# Designing a helical minibinder against a nucleotidyltransferase domain

## The starting design

The starting design is a helical minibinder of 65 residues. Its target is a nucleotidyltransferase domain-containing protein from Eubacteriales.

Target: MSDGNKEKREMTMGILNKYIDEIKPIFGDGLKKVILYGSYARNDFDADSDIDIMLIIDGEEKNARRHNDLLTNIEVRINLENNVVLIPIIMNKEKFLKYENVIPFYRNVAREGVILYEQ

Starting binder: MEKILELLSEHLSKVGSPVAEEFLKRLANVKTKEDLLALIEEFISSSSQARRLIKEAVREAVRAQ

Folding the sequences together gives this model.
């Protein structure tokens, strides 16, 4: 990993820690894990790469949608303030565990992902 | 600041929906970053269509920088 990529990755981890701190109160005990995946997890990102994270929650994904306004406000502000493209997705914990060895996307997240937060 | 407003305006102009046009009209009065964030918050809370539009517009504008 180049010195420039190492610095960018370290800065990105700081941004992600701030994001996680801001979303925790919204989910309370329901936020179980946050996983970084994609190019940032593989360390093969470039200047145009999205920052991909999965929010593993307790409970149904449709119930988490009631928080969409607050979650979108946080995402948009962080993206604008830090000039990053953070893309969070919400995933039910039981669904992820059930299919992590079956669905190719979930398998890739399980294999390559970096755990940023775990309750 | 001027660059992000230019890029947002470009994206929203290409979308062409009534929500995008209303946001574009409001952007003309935005002078500060605080103005922009307040406008964004208002539109995000107004409808799911506006929320999705704004989220994607910001992603695209940041990518284009």
């Amino acid at each position: 990993m180049s010195d420039g990529n190492k610095e960018k990755r370290e800065m990105t981890m700081g941004i992600l820690n701030k994001y996680i701190d801001e979303i925790k109160p919204i989910f309370g005990d329901g936020l179980k894990k946050v996983i970084l995946y994609g190019s940032y997890a593989r360390n093969d990102f470039d200047a145009d790469s999205d920052i991909d994270i999965m929010l593993i929650i307790d409970g149904e994904e449709k119930n988490a949608r009631r928080h969409n306004d607050l979650l979108t406000n946080i995402e948009v502000r962080i993206n604008l303030e830090n000039n990053v493209v953070l893309i969070p997705i919400i995933m039910n914990k039981e669904k992820f565990l059930k299919y992590e060895n079956v669905i190719p996307f979930y398998r890739n997240v399980a294999r390559e992902g970096v755990i940023l937060y775990e309750q | 600041m001027e660059k992000i407003l230019e890029l947002l305006s470009e994206h929203l102009s290409k979308v062409g929906s009534p929500v995008a046009e209303e946001f574009l009209k409001r952007l003309a009065n935005v002078k500060t970053k605080e103005d922009l964030l307040a406008l964004i918050e208002e539109f995000i809370s107004s409808s799911s269509q506006a929320r999705r539009l704004i989220k994607e517009a910001v992603r695209e504008a940041v990518r284009a920088q």

Binder helices 3 and 4 lie against a target helix that includes Asp69, Thr72, Glu75, Val76 and Leu80. The end of helix 4 reaches the adjoining target loop, Asn83 to Val85. All structures and outcomes here are computed predictions, and none comes from an assay.

## Trial 1: I44R, V58W and V62I

Binder Ile44 packs against target Asp69, Thr72 and Asn73, while binder Val58 meets target Val76 and Leu80, and binder Val62 meets the target loop. The variant is predicted to lose much affinity. It has no reliable pose; enlarging three packed side chains may crowd the interface.

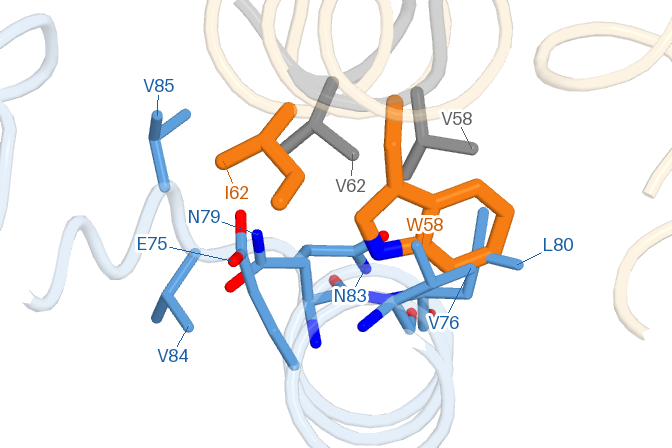
V62I and V58W, overlaid on the earlier pose near target Val76, Leu80 and Val85, with old side chains gray, new ones orange and target residues blue. The close-ups each come from a single predicted structure, whose polar contacts are dashed; the text follows the consensus of the predictions, so the two can differ.

## Trial 2: R51Y and K55N

Binder Arg51 forms a salt bridge with target Asp69, and binder Lys55 touches target Thr72 and Glu75. The pair is classed as strongly affinity-lowering in the model. Its placement is uncertain, but removing two positive charges beside acidic residues could be costly.

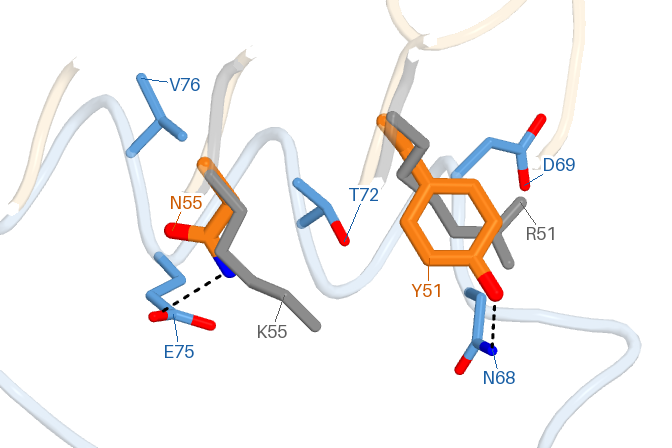
R51Y and K55N near target Asp69, Thr72 and Glu75.

## Trial 3: E41S, S45K and K55Y

Binder Glu41 rests on target Asn73, binder Ser45 grazes target Asp69, and binder Lys55 lies against target Thr72 and Glu75. With these substitutions, predicted affinity falls sharply. No dependable pose emerges to explain why.

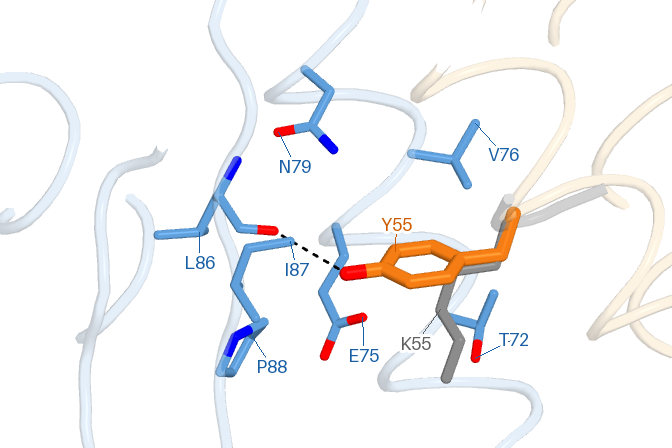
K55Y near target Thr72, Glu75 and Ile87.

## Trial 4: V62T

Binder Val62 packs against target Asn83, Val84 and Val85. The V62T variant is expected to lose affinity. Its pose is unresolved, but threonine swaps a methyl for a hydroxyl, suggesting that this spot prefers a nonpolar group.

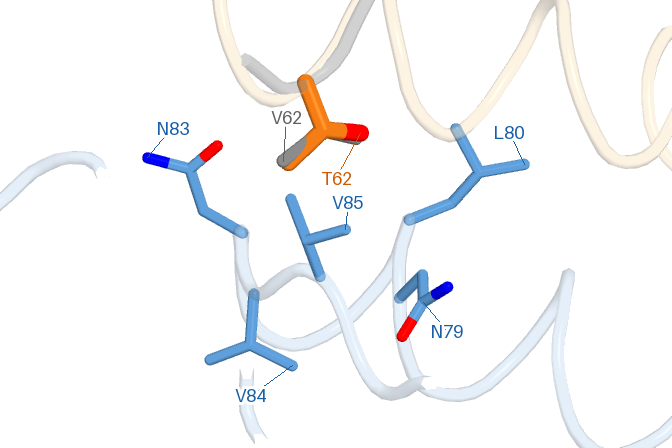
V62T near target Asn83, Val84 and Val85.

## Trial 5: I40P, K55A and V62L

Binder Ile40, Lys55 and Val62 touch target Val76, Glu75 and the loop, respectively. The model marks this variant as affinity-lowering and cannot place it firmly. Proline may disrupt helix 3, though the other substitutions could contribute.

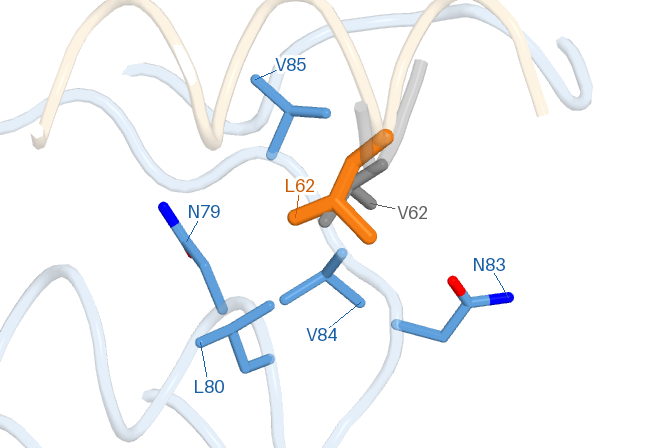
V62L near target Asn83, Val84 and Val85.

## Trial 6: E41S and K55Y

Binder Glu41 contacts target Asn73, and binder Lys55 contacts target Thr72 and Glu75. Where both are replaced, computed affinity drops steeply, again without a trustworthy pose. The loss in trial 3 therefore does not require S45K.

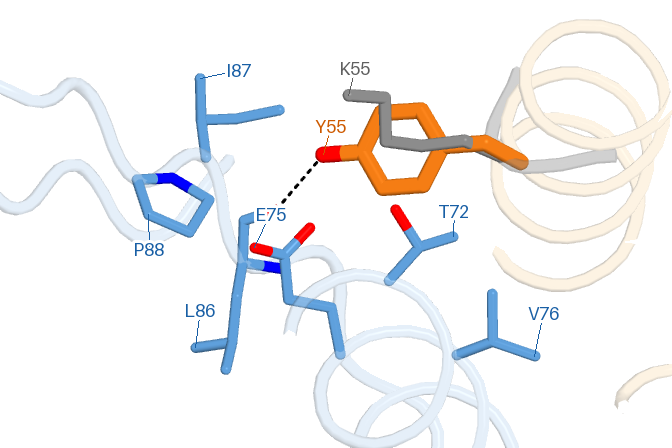
K55Y near target Thr72, Glu75 and Val76.

## Trial 7: K55N

Binder Lys55, beside target Thr72 and Glu75, now changes alone. The variant is predicted to keep about the same affinity, and the starting design remains the current lead. Asparagine still touches Thr72 and hydrogen-bonds to Glu75. The charge seems dispensable, which points to R51Y as the likelier problem in trial 2.

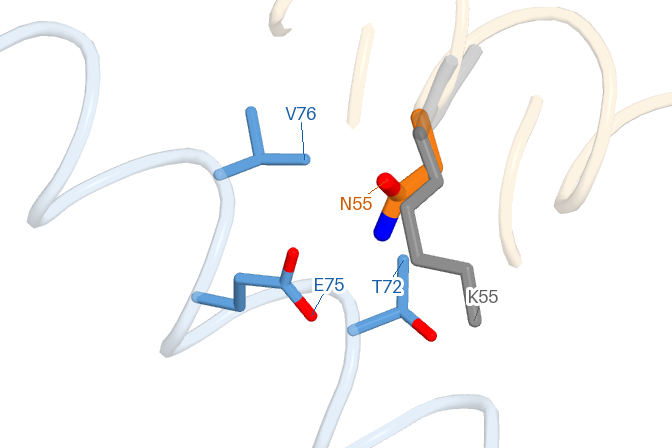
K55N near target Thr72 and Glu75.

## Trial 8: L37V

Binder Leu37 packs against target Arg77. L37V is modelled as affinity-lowering. The pose is uncertain, but valine is shorter and less favorable in helices, and either property could matter.

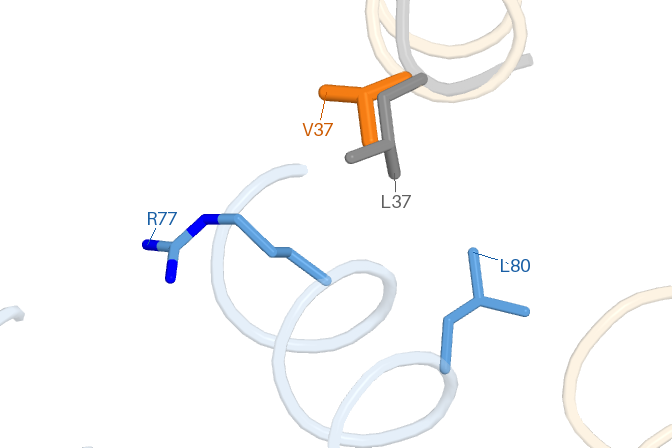
L37V near target Arg77 and Leu80.

## Trial 9: S48E

Binder Ser48 makes no steady target contact. With S48E, predicted affinity climbs sharply, and this variant becomes the current lead. The glutamate only brushes target Arg65, while binder Arg51 trades its salt bridge with target Asp69 for a hydrogen bond to target Thr72. Attraction to Arg65 may help, but these contacts hardly explain so large a gain.

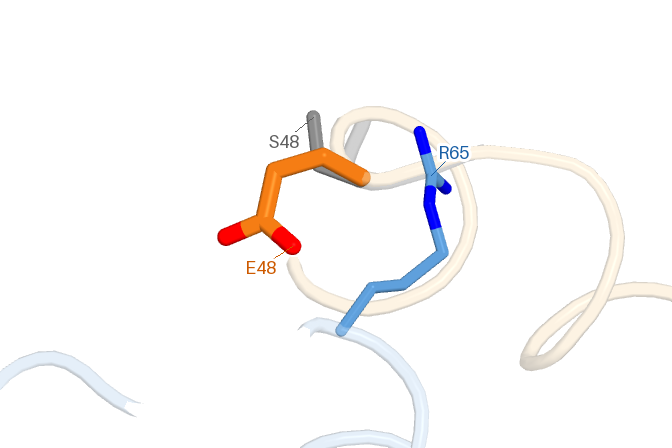
S48E near target Arg65.

## Trial 10: I4R, A28E and K55Q

Binder Ile4 touches target Leu80, binder Ala28 has no steady partner, and binder Lys55 meets target Thr72 and Glu75. The variant is predicted to gain much affinity, and all three substitutions are carried forward.

Arg4 keeps the packing and hydrogen-bonds to the Leu80 backbone. Gln55 keeps its neighbors and hydrogen-bonds to Glu75, while Glu28 makes no steady contact. Binder Lys33 also gains a salt bridge with target Glu81. Adding polar bonds while preserving packing plausibly helps, but no single substitution can take the credit.

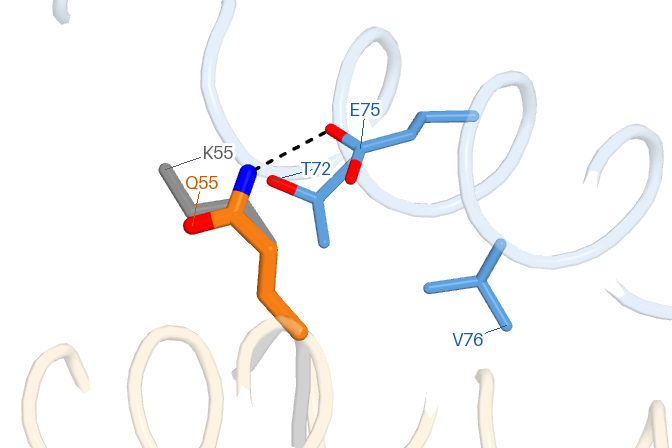
K55Q near target Thr72, Glu75 and Val76.

## Trial 11: N29G

Binder Asn29, in helix 2, has no lasting target contact. N29G is modelled as roughly affinity-preserving and is not kept. Glycine makes no steady contact either, consistent with a position outside the interface.

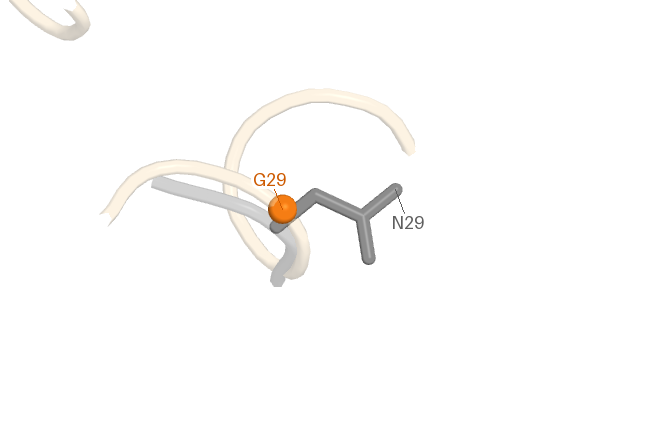
N29G, with no target residue close enough to be drawn.

## Trial 12: L37Y and S45N

Binder Leu37 lies on target Arg77, and binder Ser45 barely reaches target Asp69. With both substitutions, predicted affinity rises, giving a new current lead.

Tyr37 spans target Arg77 and Glu81. Asn45 hydrogen-bonds to target Asn73 and makes a backbone hydrogen bond with target Arg65. Elsewhere, binder Met1 and Arg4 pick up target Leu80 and Asn83, respectively. The broader footprint probably accounts for the gain.

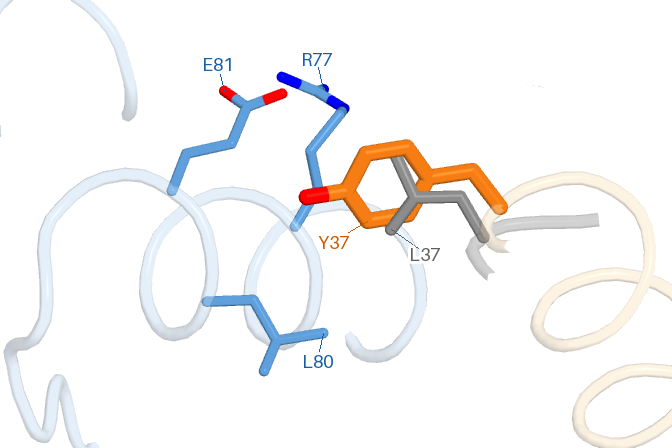
L37Y near target Arg77, Leu80 and Glu81.

## Trial 13: S46L and R59K

Binder Ser46 grazes target Arg65. Binder Arg59 forms a salt bridge with target Glu75 and packs on target Val85 and Ile87. The variant is expected to lose affinity. Leu46 makes no steady contact, and Lys59 keeps the packing but loses the bridge. Arginine's longer reach may matter, though R59K is not tested alone.

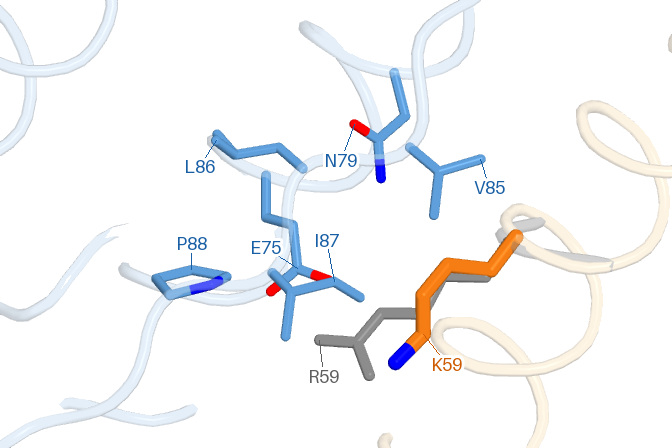
R59K near target Glu75, Val85 and Ile87.

## Trial 14: I44V, R63N and Q65R

Binder Ile44 sits on target Asp69, Thr72 and Asn73. Binder Arg63 pairs with target Asp50, and binder Gln65 skims target Asn83. The combination is modelled as strongly affinity-lowering.

Val44 keeps the same neighbors, but Asn63 loses the salt bridge, and the contacts gained by binder Met1 and Arg4 in trial 12 disappear. A new bridge from binder Arg65 to target Asp48 apparently cannot compensate.

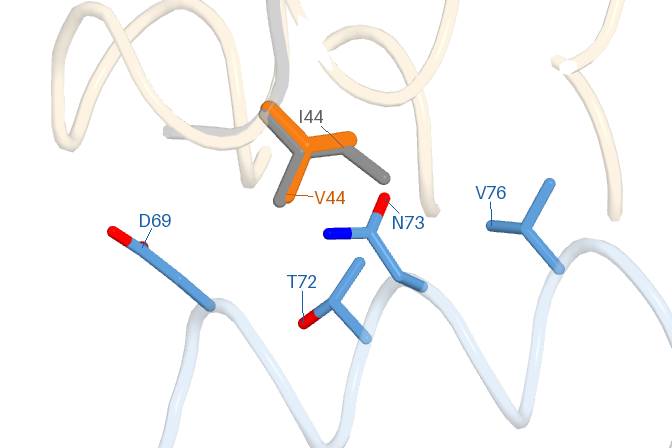
I44V near target Asp69, Thr72 and Asn73.

## Trial 15: N45L, I54R and V58Y

Binder Asn45 hydrogen-bonds to target Arg65 and Asn73. Binder Ile54 lightly touches target Val76, and binder Val58 packs on target Val76 and Leu80. With these substitutions, predicted affinity plunges, and no credible pose remains. Lost hydrogen bonding and crowding around Val76 are both possible causes.

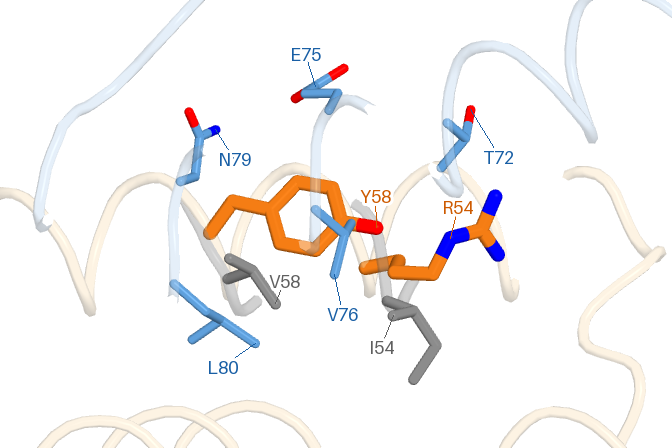
V58Y and I54R, overlaid on the earlier pose near target Val76 and Leu80.

## Trial 16: R4N and V58E

Binder Arg4 engages target Leu80 and Asn83, while binder Val58 covers target Val76 and Leu80. The variant is predicted to lose much affinity.

Asn4 keeps the backbone hydrogen bond but loses Asn83, and binder Met1 leaves Leu80. Glu58 hydrogen-bonds to target Asn79, yet puts a negative charge on a nonpolar patch close to target Glu75. That mismatch likely outweighs the new bond.

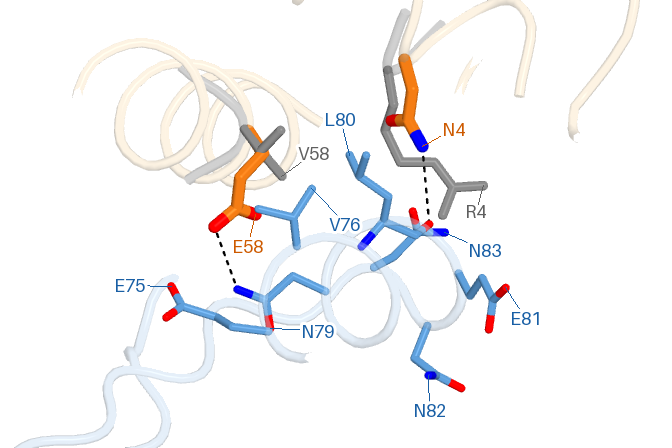
V58E and R4N near target Glu75, Val76, Asn79 and Leu80.

## Trial 17: R4Y, I44L and R51K

Binder Arg4 hydrogen-bonds to the target Leu80 backbone. Binder Ile44 and Arg51 both pack on target Asp69 and Thr72, with Arg51 hydrogen-bonding to the latter. The model rates this variant as strongly affinity-lowering. Without a convincing pose, the cause cannot be assigned.

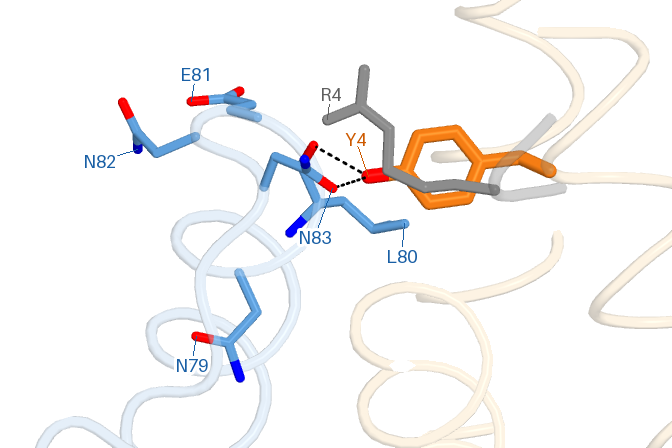
R4Y near target Leu80, Glu81 and Asn83.

## Trial 18: Y37L

Binder Tyr37 touches target Arg77 and Glu81. Where leucine is restored, predicted affinity slips. Leu37 reaches only Arg77, and binder Met1 loses target Leu80. This single reversal supports a contribution from tyrosine in trial 12, probably through its broader surface.

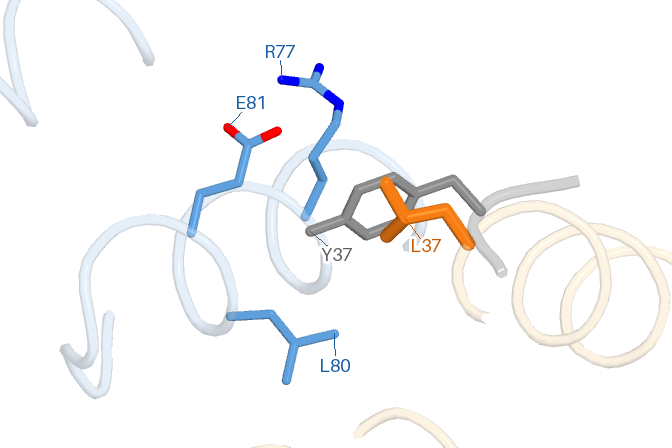
Y37L near target Arg77, Leu80 and Glu81.

## What this target wants from a binder

The best design overall comes from trial 12 and carries I4R, A28E, L37Y, S45N, S48E and K55Q. Its interface is confidently modelled, and its predicted binding is far better than that of the start.

Final binder: MEKRLELLSEHLSKVGSPVAEEFLKRLENVKTKEDLYALIEEFINSSEQARRLIQEAVREAVRAQ

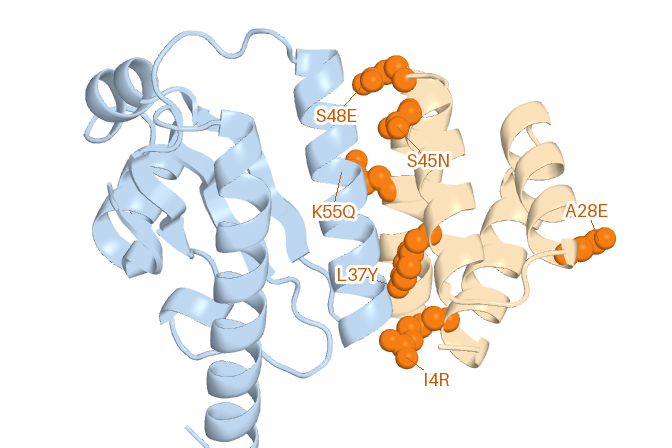
The final complex, with the target pale blue, the binder pale orange and the changed side chains as orange spheres.

The predictions favor a nonpolar center, with binder Ile40 and Val58 covering the patch formed by target Val76 and Leu80. Binder Ile44 packs around target Thr72, and binder Val62 rests on the target loop. Binder position 37 prefers a large side chain, with tyrosine ahead of leucine and leucine ahead of valine.

Around this center, the predictions favor polar partners. Binder Arg4, Asn45, Arg51 and Gln55 hydrogen-bond to target Leu80, Asn73, Thr72 and Glu75, respectively. Binder Arg59 and Arg63 form salt bridges with target Glu75 and Asp50. Glutamate is strongly favored over serine at binder position 48, although it ends up near the like charge of target Asp69 and its benefit remains poorly explained.

The predictions argue against threonine at binder position 62 and against shrinking position 37. Bulky or charged residues at 58, proline in helix 3 and replacement of the interface arginines also look unfavorable, though that evidence comes only from combined substitutions.